# Minibinder substitutions against a Bacteroidales acetyltransferase

The target is an acetyltransferase of the isoleucine patch superfamily from Bacteroidales, or possibly one domain of it.

Target sequence: MQGLRQYWWNLFVNGFLMSYLVPVGFRRFILNFMGAKIKGALHGHSAILTTKLQLAEGSFINRNCFIDNNAMITIGRNCSVGYKVTFITANHSMEYCDKRGGENQPSPIDIHDGCWIGANSTILPGTIIEKGCVIAAGSVVKGTCKTNRLYAGVPAKEIRQLD

Starting binder sequence: SDEDMAKVMELMEQLKKTKDREERKKIIAEILRYLMRNGNSDEESIELGMAGLRNDGGFSDEEVDEIMNMVKSS

Backbone model:
Amino acid sequence: MQGLRQYWWNLFVNGFLMSYLVPVGFRRFILNFMGAKIKGALHGHSAILTTKLQLAEGSFINRNCFIDNNAMITIGRNCSVGYKVTFITANHSMEYCDKRGGENQPSPIDIHDGCWIGANSTILPGTIIEKGCVIAAGSVVKGTCKTNRLYAGVPAKEIRQLD
Amino acid sequence: SDEDMAKVMELMEQLKKTKDREERKKIIAEILRYLMRNGNSDEESIELGMAGLRNDGGFSDEEVDEIMNMVKSS
Repeated sequence: MQGLRQYWWNLFVNGFLMSYLVPVGFRRFILNFMGAKIKGALHGHSAILTTKLQLAEGSFINRNCFIDNNAMITIGRNCSVGYKVTFITANHSMEYCDKRGGENQPSPIDIHDGCWIGANSTILPGTIIEKGCVIAAGSVVKGTCKTNRLYAGVPAKEIRQLD
Repeated sequence: SDEDMAKVMELMEQLKKTKDREERKKIIAEILRYLMRNGNSDEESIELGMAGLRNDGGFSDEEVDEIMNMVKSS
């Protein structure tokens, strides 16, 4: 994140543009001219750190989400992201015991088509959620969620296969 | 920058009060110039923004081209 642009970004994007008073289409229009790739609906009162977001058609990110996108977040078609979901792409080297939050090592998040992310879930760096998954509300997700499955818990585990 | 953001906010208020279609296109172009200067747009993101001008803004293809030409001619 660029130091000189951090203040401007937060005031304009996260203060004004993310207001409930700003229609979804206008927010999308502005963010796309700034570099985002949004075809779906990004709802208000969310926060986003950069333009590194791809949100495909038919998908939405509901209100009060936190989008830490220092690396790319890609969300496929027809995904439903519930309220208060936290995406974290930031990560750090844990190499040295005297500072476990070491060198920046962000990893992207990739959510494939048709997924439903339950409210209040946290999606950790490098997570891949394959097509057709459901993440139960309140889950903490890491690693790979295999296609057409329900995951739940902290950390999320496969609960059952969906057809 | 702070100055660029203040300018964008001012232009958005001006746009809300402007009814003349040709003047509205000029204001939009100036807003876009400041936004793209402060962003990391590429060809794909710009195309998506241009689609927004057509689909949500009601501008014709010719009008979108006109607006984008104004953006280029700073």

Every structure and binding effect described here is computed, not measured.

## Round 1: p.Met5Lys

Binder Met5, in helix 1, rests against target Trp8 and Phe12. Modeling suggests that p.Met5Lys greatly loosens binding compared with the starting design. The variant cannot be placed reliably on the target, probably because a charged side chain is costly to bury against these rings. Met5 stays.

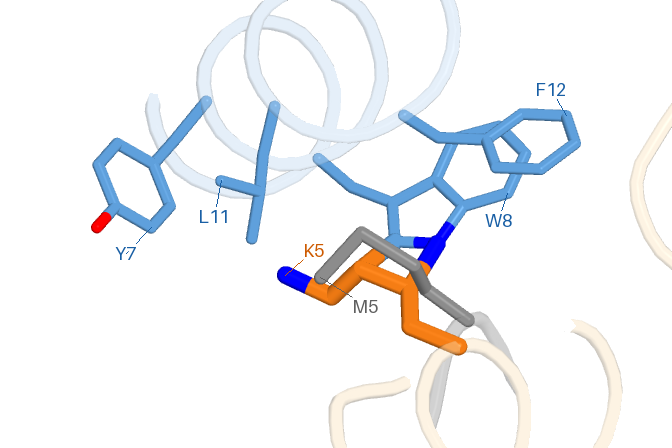
Binder p.Met5Lys, with the old side chain in gray, the new one in orange, and target Tyr7, Trp8, Leu11 and Phe12 in blue. The close-ups each come from a single predicted structure, whose polar contacts are dashed; the text counts only contacts that most of the models share.

## Round 2: p.Asp2Met

Binder Asp2, early in helix 1, only grazes target Trp8. The substitution under evaluation is p.Asp2Met, and the result is predicted to bind more tightly than the starting design. Methionine settles against Trp8, and its flexible, nonpolar chain likely covers the indole better than a short carboxylate can. It is carried forward.

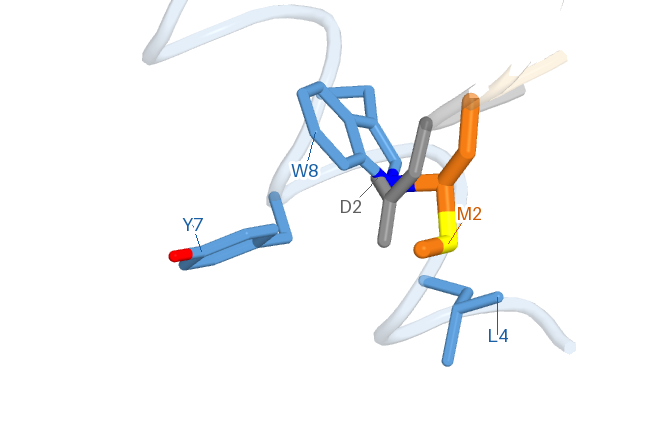
Binder p.Asp2Met beside target Leu4, Tyr7 and Trp8.

## Round 3: p.Met2Arg

The binder's new Met2 lies against target Trp8. Here p.Met2Arg lowers predicted binding relative to the best design so far. Arginine still reaches the ring, which suggests that nonpolar character matters here as well as reach. Met2 is kept.

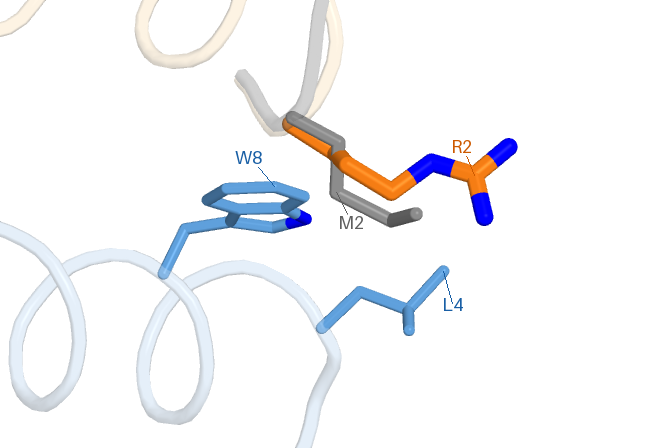
Binder p.Met2Arg with target Leu4 and Trp8.

## Round 4: p.Gly39Met

Binder Gly39, in the loop between helices 2 and 3, brushes target Met34. With p.Gly39Met, binding is expected to decrease relative to the best design so far.

The methionine contacts target Trp8 and Met34, and binder Ser41 gains hydrogen bonds to the backbone of target Phe33, Met34 and Gly35. However, binder Asn40 and Ser45 lose theirs to the backbone of target Met34 and Asn32, respectively. This rearrangement may cost more than the added packing repays, and Gly39 stays.

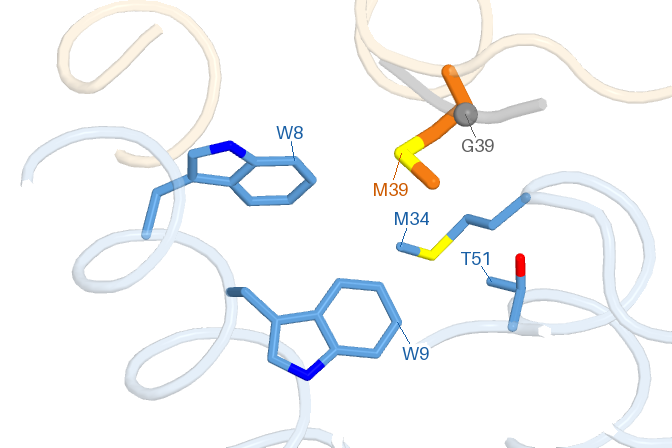
Binder p.Gly39Met near target Trp8, Trp9, Met34 and Thr51.

## Round 5: p.Met9Trp

Binder Met9, in helix 1, spans target Phe12 and Phe16. The modeled complex suggests that p.Met9Trp loosens binding versus the best design so far. Tryptophan retains only the Phe16 contact, perhaps because its rigid ring cannot adapt to both phenylalanines. Met9 is retained.

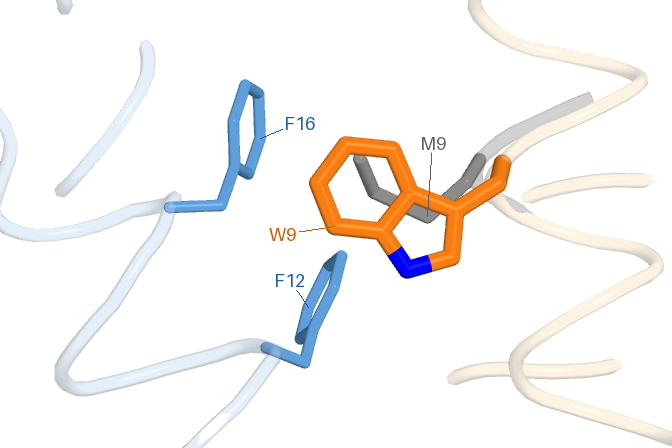
Binder p.Met9Trp with target Phe12 and Phe16.

## Round 6: p.Met12Leu, p.Ile46Phe and p.Leu48Trp

Binder Met12, in helix 1, contacts target Phe12, Phe16 and Phe26. In binder helix 3, Ile46 skims target Asn32 and Phe33, while Leu48 lies against target Asn32, Lys37 and Lys39. Evaluated together, the three substitutions give a far looser predicted binder than the best design so far.

No dependable binding arrangement emerges. Two added aromatic rings could crowd helix 3 against the target, but the individual effects cannot be separated. All three are dropped.

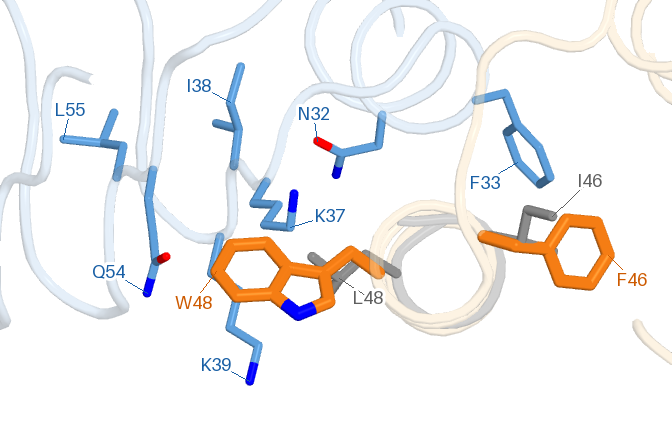
Binder p.Leu48Trp and p.Ile46Phe near target residues including Asn32, Phe33, Lys37 and Lys39.

## Round 7: p.Leu32Ile, p.Met36Phe and p.Ser45Ala

In binder helix 2, Leu32 touches target Phe29 and Phe33, and Met36 touches target Phe33. Binder Ser45, in helix 3, sits against target Gly35 and hydrogen-bonds to the backbone of target Asn32. Here the three substitutions sharply lower predicted binding.

The new side chains keep their packing partners, but alanine cannot make serine's hydrogen bond. Binder Asn40 also loses its backbone bond to target Met34, and binder Leu35 leaves target Phe12. These losses may explain the drop, though no single substitution can be blamed. None is kept.

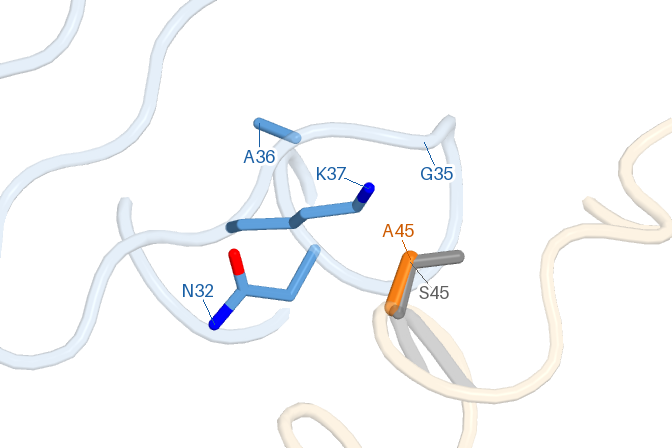
Binder p.Ser45Ala with target Asn32, Gly35, Ala36 and Lys37.

## Round 8: p.Met2Trp, p.Met12Ile and p.Leu48Asp

Binder Met2 covers target Trp8, binder Met12 meets target Phe12, Phe16 and Phe26, and binder Leu48 meets target Asn32, Lys37 and Lys39. Once all three are replaced, binding is expected to fall far below that of the best design so far.

Trp2 adds target Leu11, while Ile12 loses target Phe12. Asp48 forms a salt bridge with target Lys39 but leaves Lys37, which binder Ser45 now touches. An exposed salt bridge may be poor compensation for lost nonpolar packing, although the effects are entangled. The set is discarded.

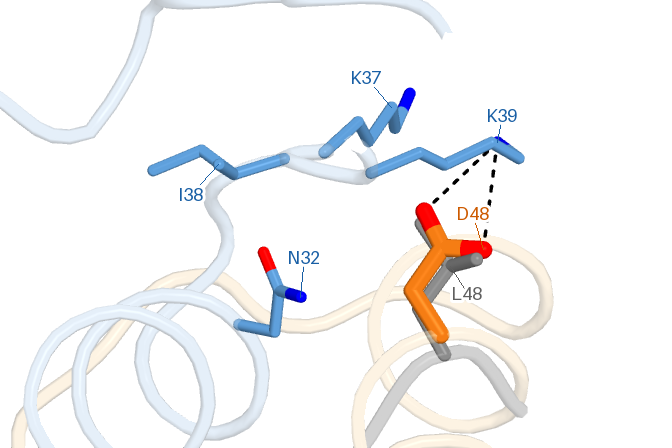
Binder p.Leu48Asp beside target Asn32, Lys37, Ile38 and Lys39.

## Round 9: p.Leu35Val, p.Asp42Glu and p.Glu44Trp

Binder Leu35, in helix 2, nestles among target Phe12, Ile30 and Met34. The binder's loop residue Asp42 and helix 3 residue Glu44 both form salt bridges with target Lys37. Modeling suggests that this combination greatly loosens binding versus the best design so far.

The variant's position on the target is uncertain. Shortening a nonpolar anchor and disturbing the charge pairing are both plausible causes. All three original residues stay.

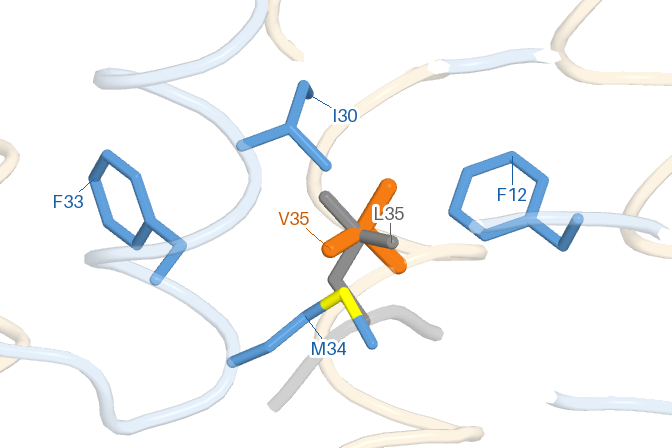
Binder p.Leu35Val with target Phe12, Ile30, Phe33 and Met34.

## Round 10: p.Gly49Asp

Binder Gly49, in helix 3, makes only faint contact with target Phe29, Asn32 and Phe33. This round evaluates p.Gly49Asp, and the result is a far looser predicted binder than the best design so far. No reliable complex is obtained. Glycine probably lets the helix approach closely, whereas aspartate would push bulk and charge toward two aromatic rings. Gly49 stays.

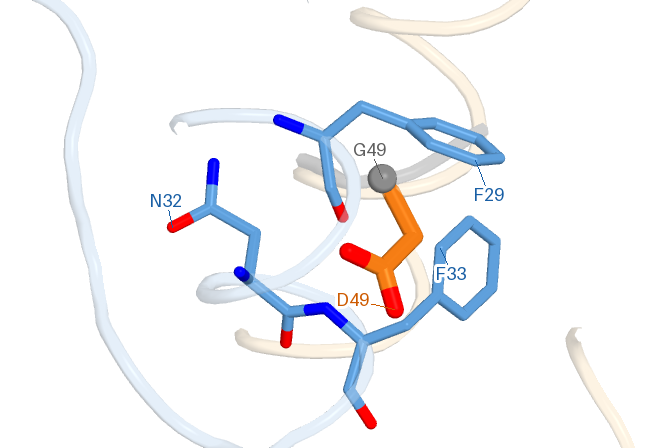
Binder p.Gly49Asp, laid onto the earlier design's pose, with target Phe29, Asn32 and Phe33.

## Round 11: p.Leu32Ile, p.Ala51Glu and p.Gly57Phe

Binder Leu32 contacts target Phe29 and Phe33, while Ala51 and Gly57, in binder helix 3, have no consistent partner on the target. Here the three substitutions raise predicted binding over the best design so far.

Ile32 keeps both partners, and Glu51 makes no lasting contact. Phe57 reaches target Phe26 and Phe29, binder Leu35 gains target Phe33, and binder Asp56 gains target Gly25. Wider coverage of the aromatic surface is a likely reason, but this round cannot apportion the credit. All three are carried forward.

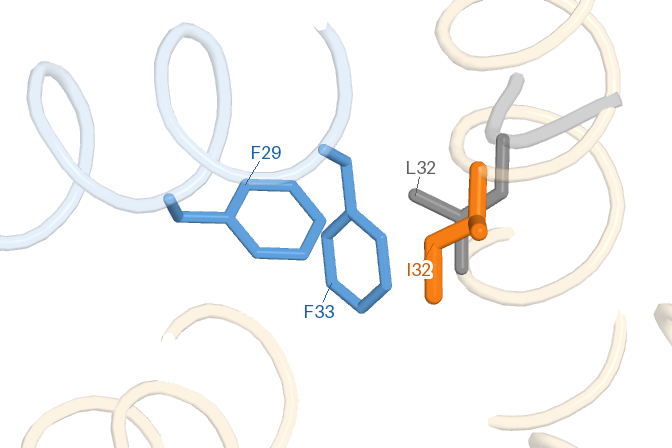
Binder p.Leu32Ile beside target Phe29 and Phe33.

## Round 12: p.Ile28Val

Binder Ile28, in helix 2, leans on target Phe29. With p.Ile28Val, binding is expected to stay about level with the best design so far. The shorter valine hardly reaches the ring, which may matter little because other binder residues also cover it. Ile28 is retained.

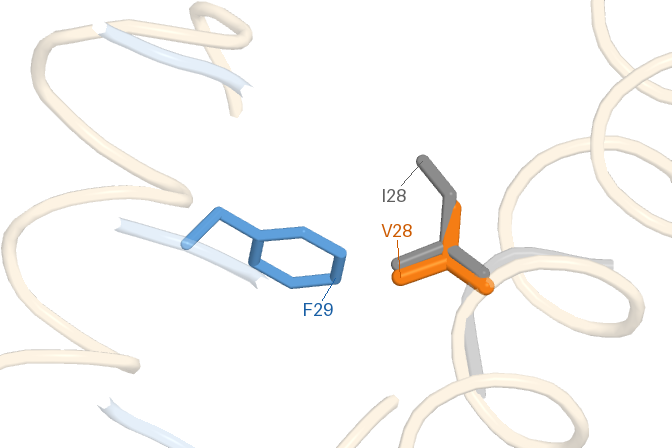
Binder p.Ile28Val next to target Phe29.

## Round 13: p.Met5Trp, p.Glu44Tyr and p.Ser45His

Binder Met5 touches target Trp8 and Phe12, binder Glu44 pairs with target Lys37, and binder Ser45 meets target Gly35 and the Asn32 backbone. The modeled complex suggests that replacing all three greatly loosens binding versus the best design so far.

Trp5 adds target Trp9, His45 hydrogen-bonds to the backbone of target Gly35 instead of Asn32, and Tyr44 touches target Lys37 without a salt bridge. Packing shifts elsewhere, and binder Asn40 loses its backbone bond to target Met34. The lost polar interactions may outweigh the gains, but no one cause is isolated. None is kept.

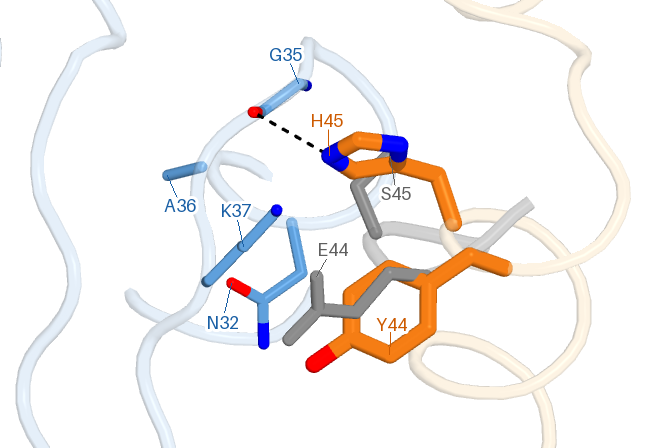
Binder p.Ser45His and p.Glu44Tyr with target Asn32, Gly35, Ala36 and Lys37.

## Round 14: p.Ser1Asn

Ser1, at the binder's N terminus, lightly touches target Trp8. The p.Ser1Asn variant is predicted to bind about as tightly as the best design so far. Asparagine makes the same marginal contact, as might be expected of a flexible chain end. Binder Leu53 loses target Phe33 without evident cost. Ser1 stays.

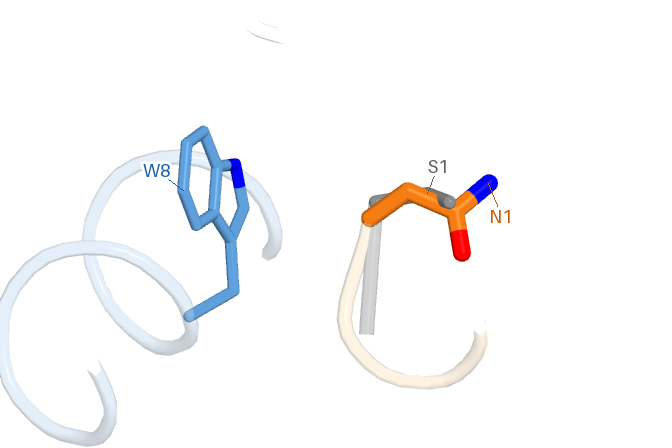
Binder p.Ser1Asn near target Trp8.

## Round 15: p.Leu48Ile

Binder Leu48 rests on target Asn32, Lys37 and Lys39. Here p.Leu48Ile raises predicted binding over the best design so far, and it is carried forward.

Isoleucine keeps both lysines but leaves Asn32. Binder Ser45 also loses its hydrogen bond to that residue, and binder Asn38 loses target Trp8. Isoleucine might fit the lysines' aliphatic stems better, but the contacts do not explain the gain.

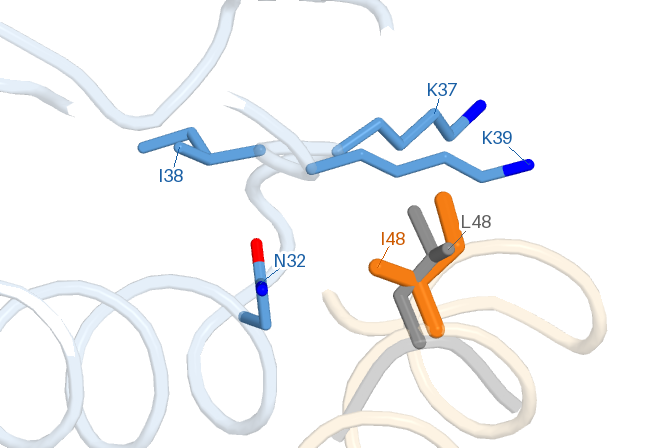
Binder p.Leu48Ile with target Asn32, Lys37, Ile38 and Lys39.

## Round 16: p.Ile32Leu

Binder Ile32 sits against target Phe29 and Phe33. Once p.Ile32Leu restores the starting residue, binding is expected to decrease relative to the best design so far. Leucine touches the same rings, and binder Met12 gains target Ile30, so lost contacts are not the explanation. This isolated comparison favors isoleucine, perhaps through a subtle difference in shape. Ile32 stays.

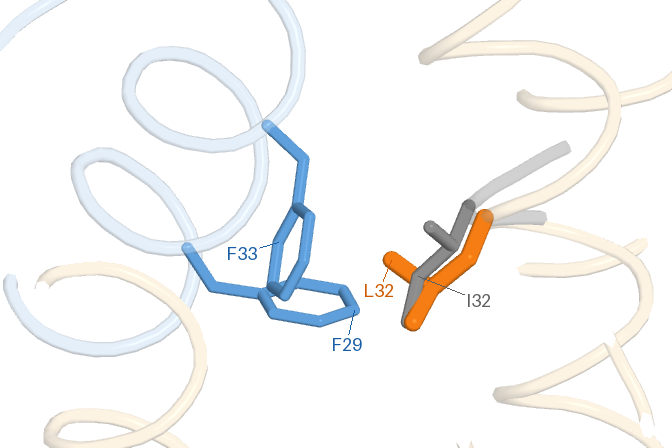
Binder p.Ile32Leu with target Phe29 and Phe33.

## Round 17: p.Met36Glu

Binder Met36, in helix 2, contacts target Phe33. The modeled complex suggests that p.Met36Glu leaves binding essentially unchanged versus the best design so far. Glutamate scarcely meets the ring, so this position is probably peripheral enough for a charge to remain in water. Met36 is retained.

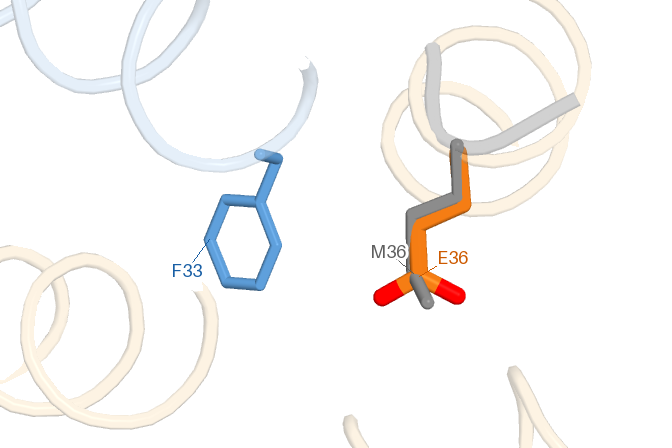
Binder p.Met36Glu beside target Phe33.

## The best design overall

The best design is that of round 15, which is predicted to bind far more tightly than the starting design. It carries p.Asp2Met, p.Leu32Ile, p.Leu48Ile, p.Ala51Glu and p.Gly57Phe, and its interface is modeled with confidence.

Final binder sequence: SMEDMAKVMELMEQLKKTKDREERKKIIAEIIRYLMRNGNSDEESIEIGMEGLRNDFGFSDEEVDEIMNMVKSS

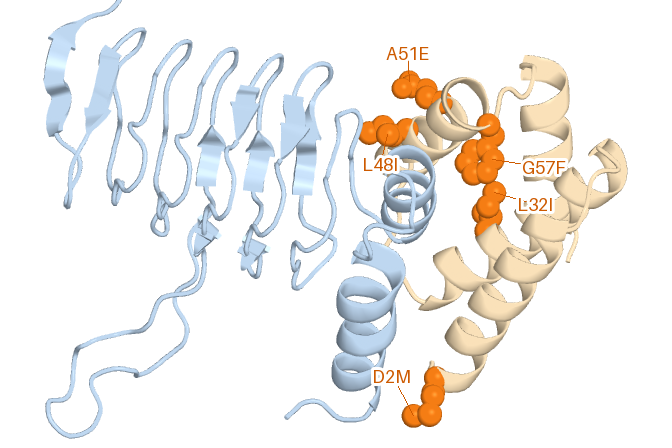
The whole final complex, with the target in pale blue, the binder in pale orange and the side chains that differ from the start as orange spheres.

## What this target wants from a binder

The predictions favor broad nonpolar coverage of the target's aromatic helices. Flexible methionines at binder positions 2, 5, 9 and 12 cover target Trp8, Phe12, Phe16 and Phe26. Binder Ile32, Leu35, Leu53 and Phe57 surround target Phe29 and Phe33. Isoleucine is preferred to leucine at 32, whereas Phe57 is never assessed alone.

Along the target's loop, the favored design places binder Ile48 against target Lys37 and Lys39, with the binder's acidic Asp42 and Glu44 paired to Lys37. Binder Asn40 holds the backbone of target Met34, and binder Asp56 pairs with target Arg28.

The predictions disfavor positive charge at binder positions 2 and 5, aspartate at 2, tryptophan at 9, and the tested replacements of Gly39 and Gly49. Combinations that alter binder Met12, Glu44 or Ser45 also fare badly, though their individual roles remain unresolved. Binder positions 1, 28 and 36 tolerate the single substitutions tried, with no predicted gain.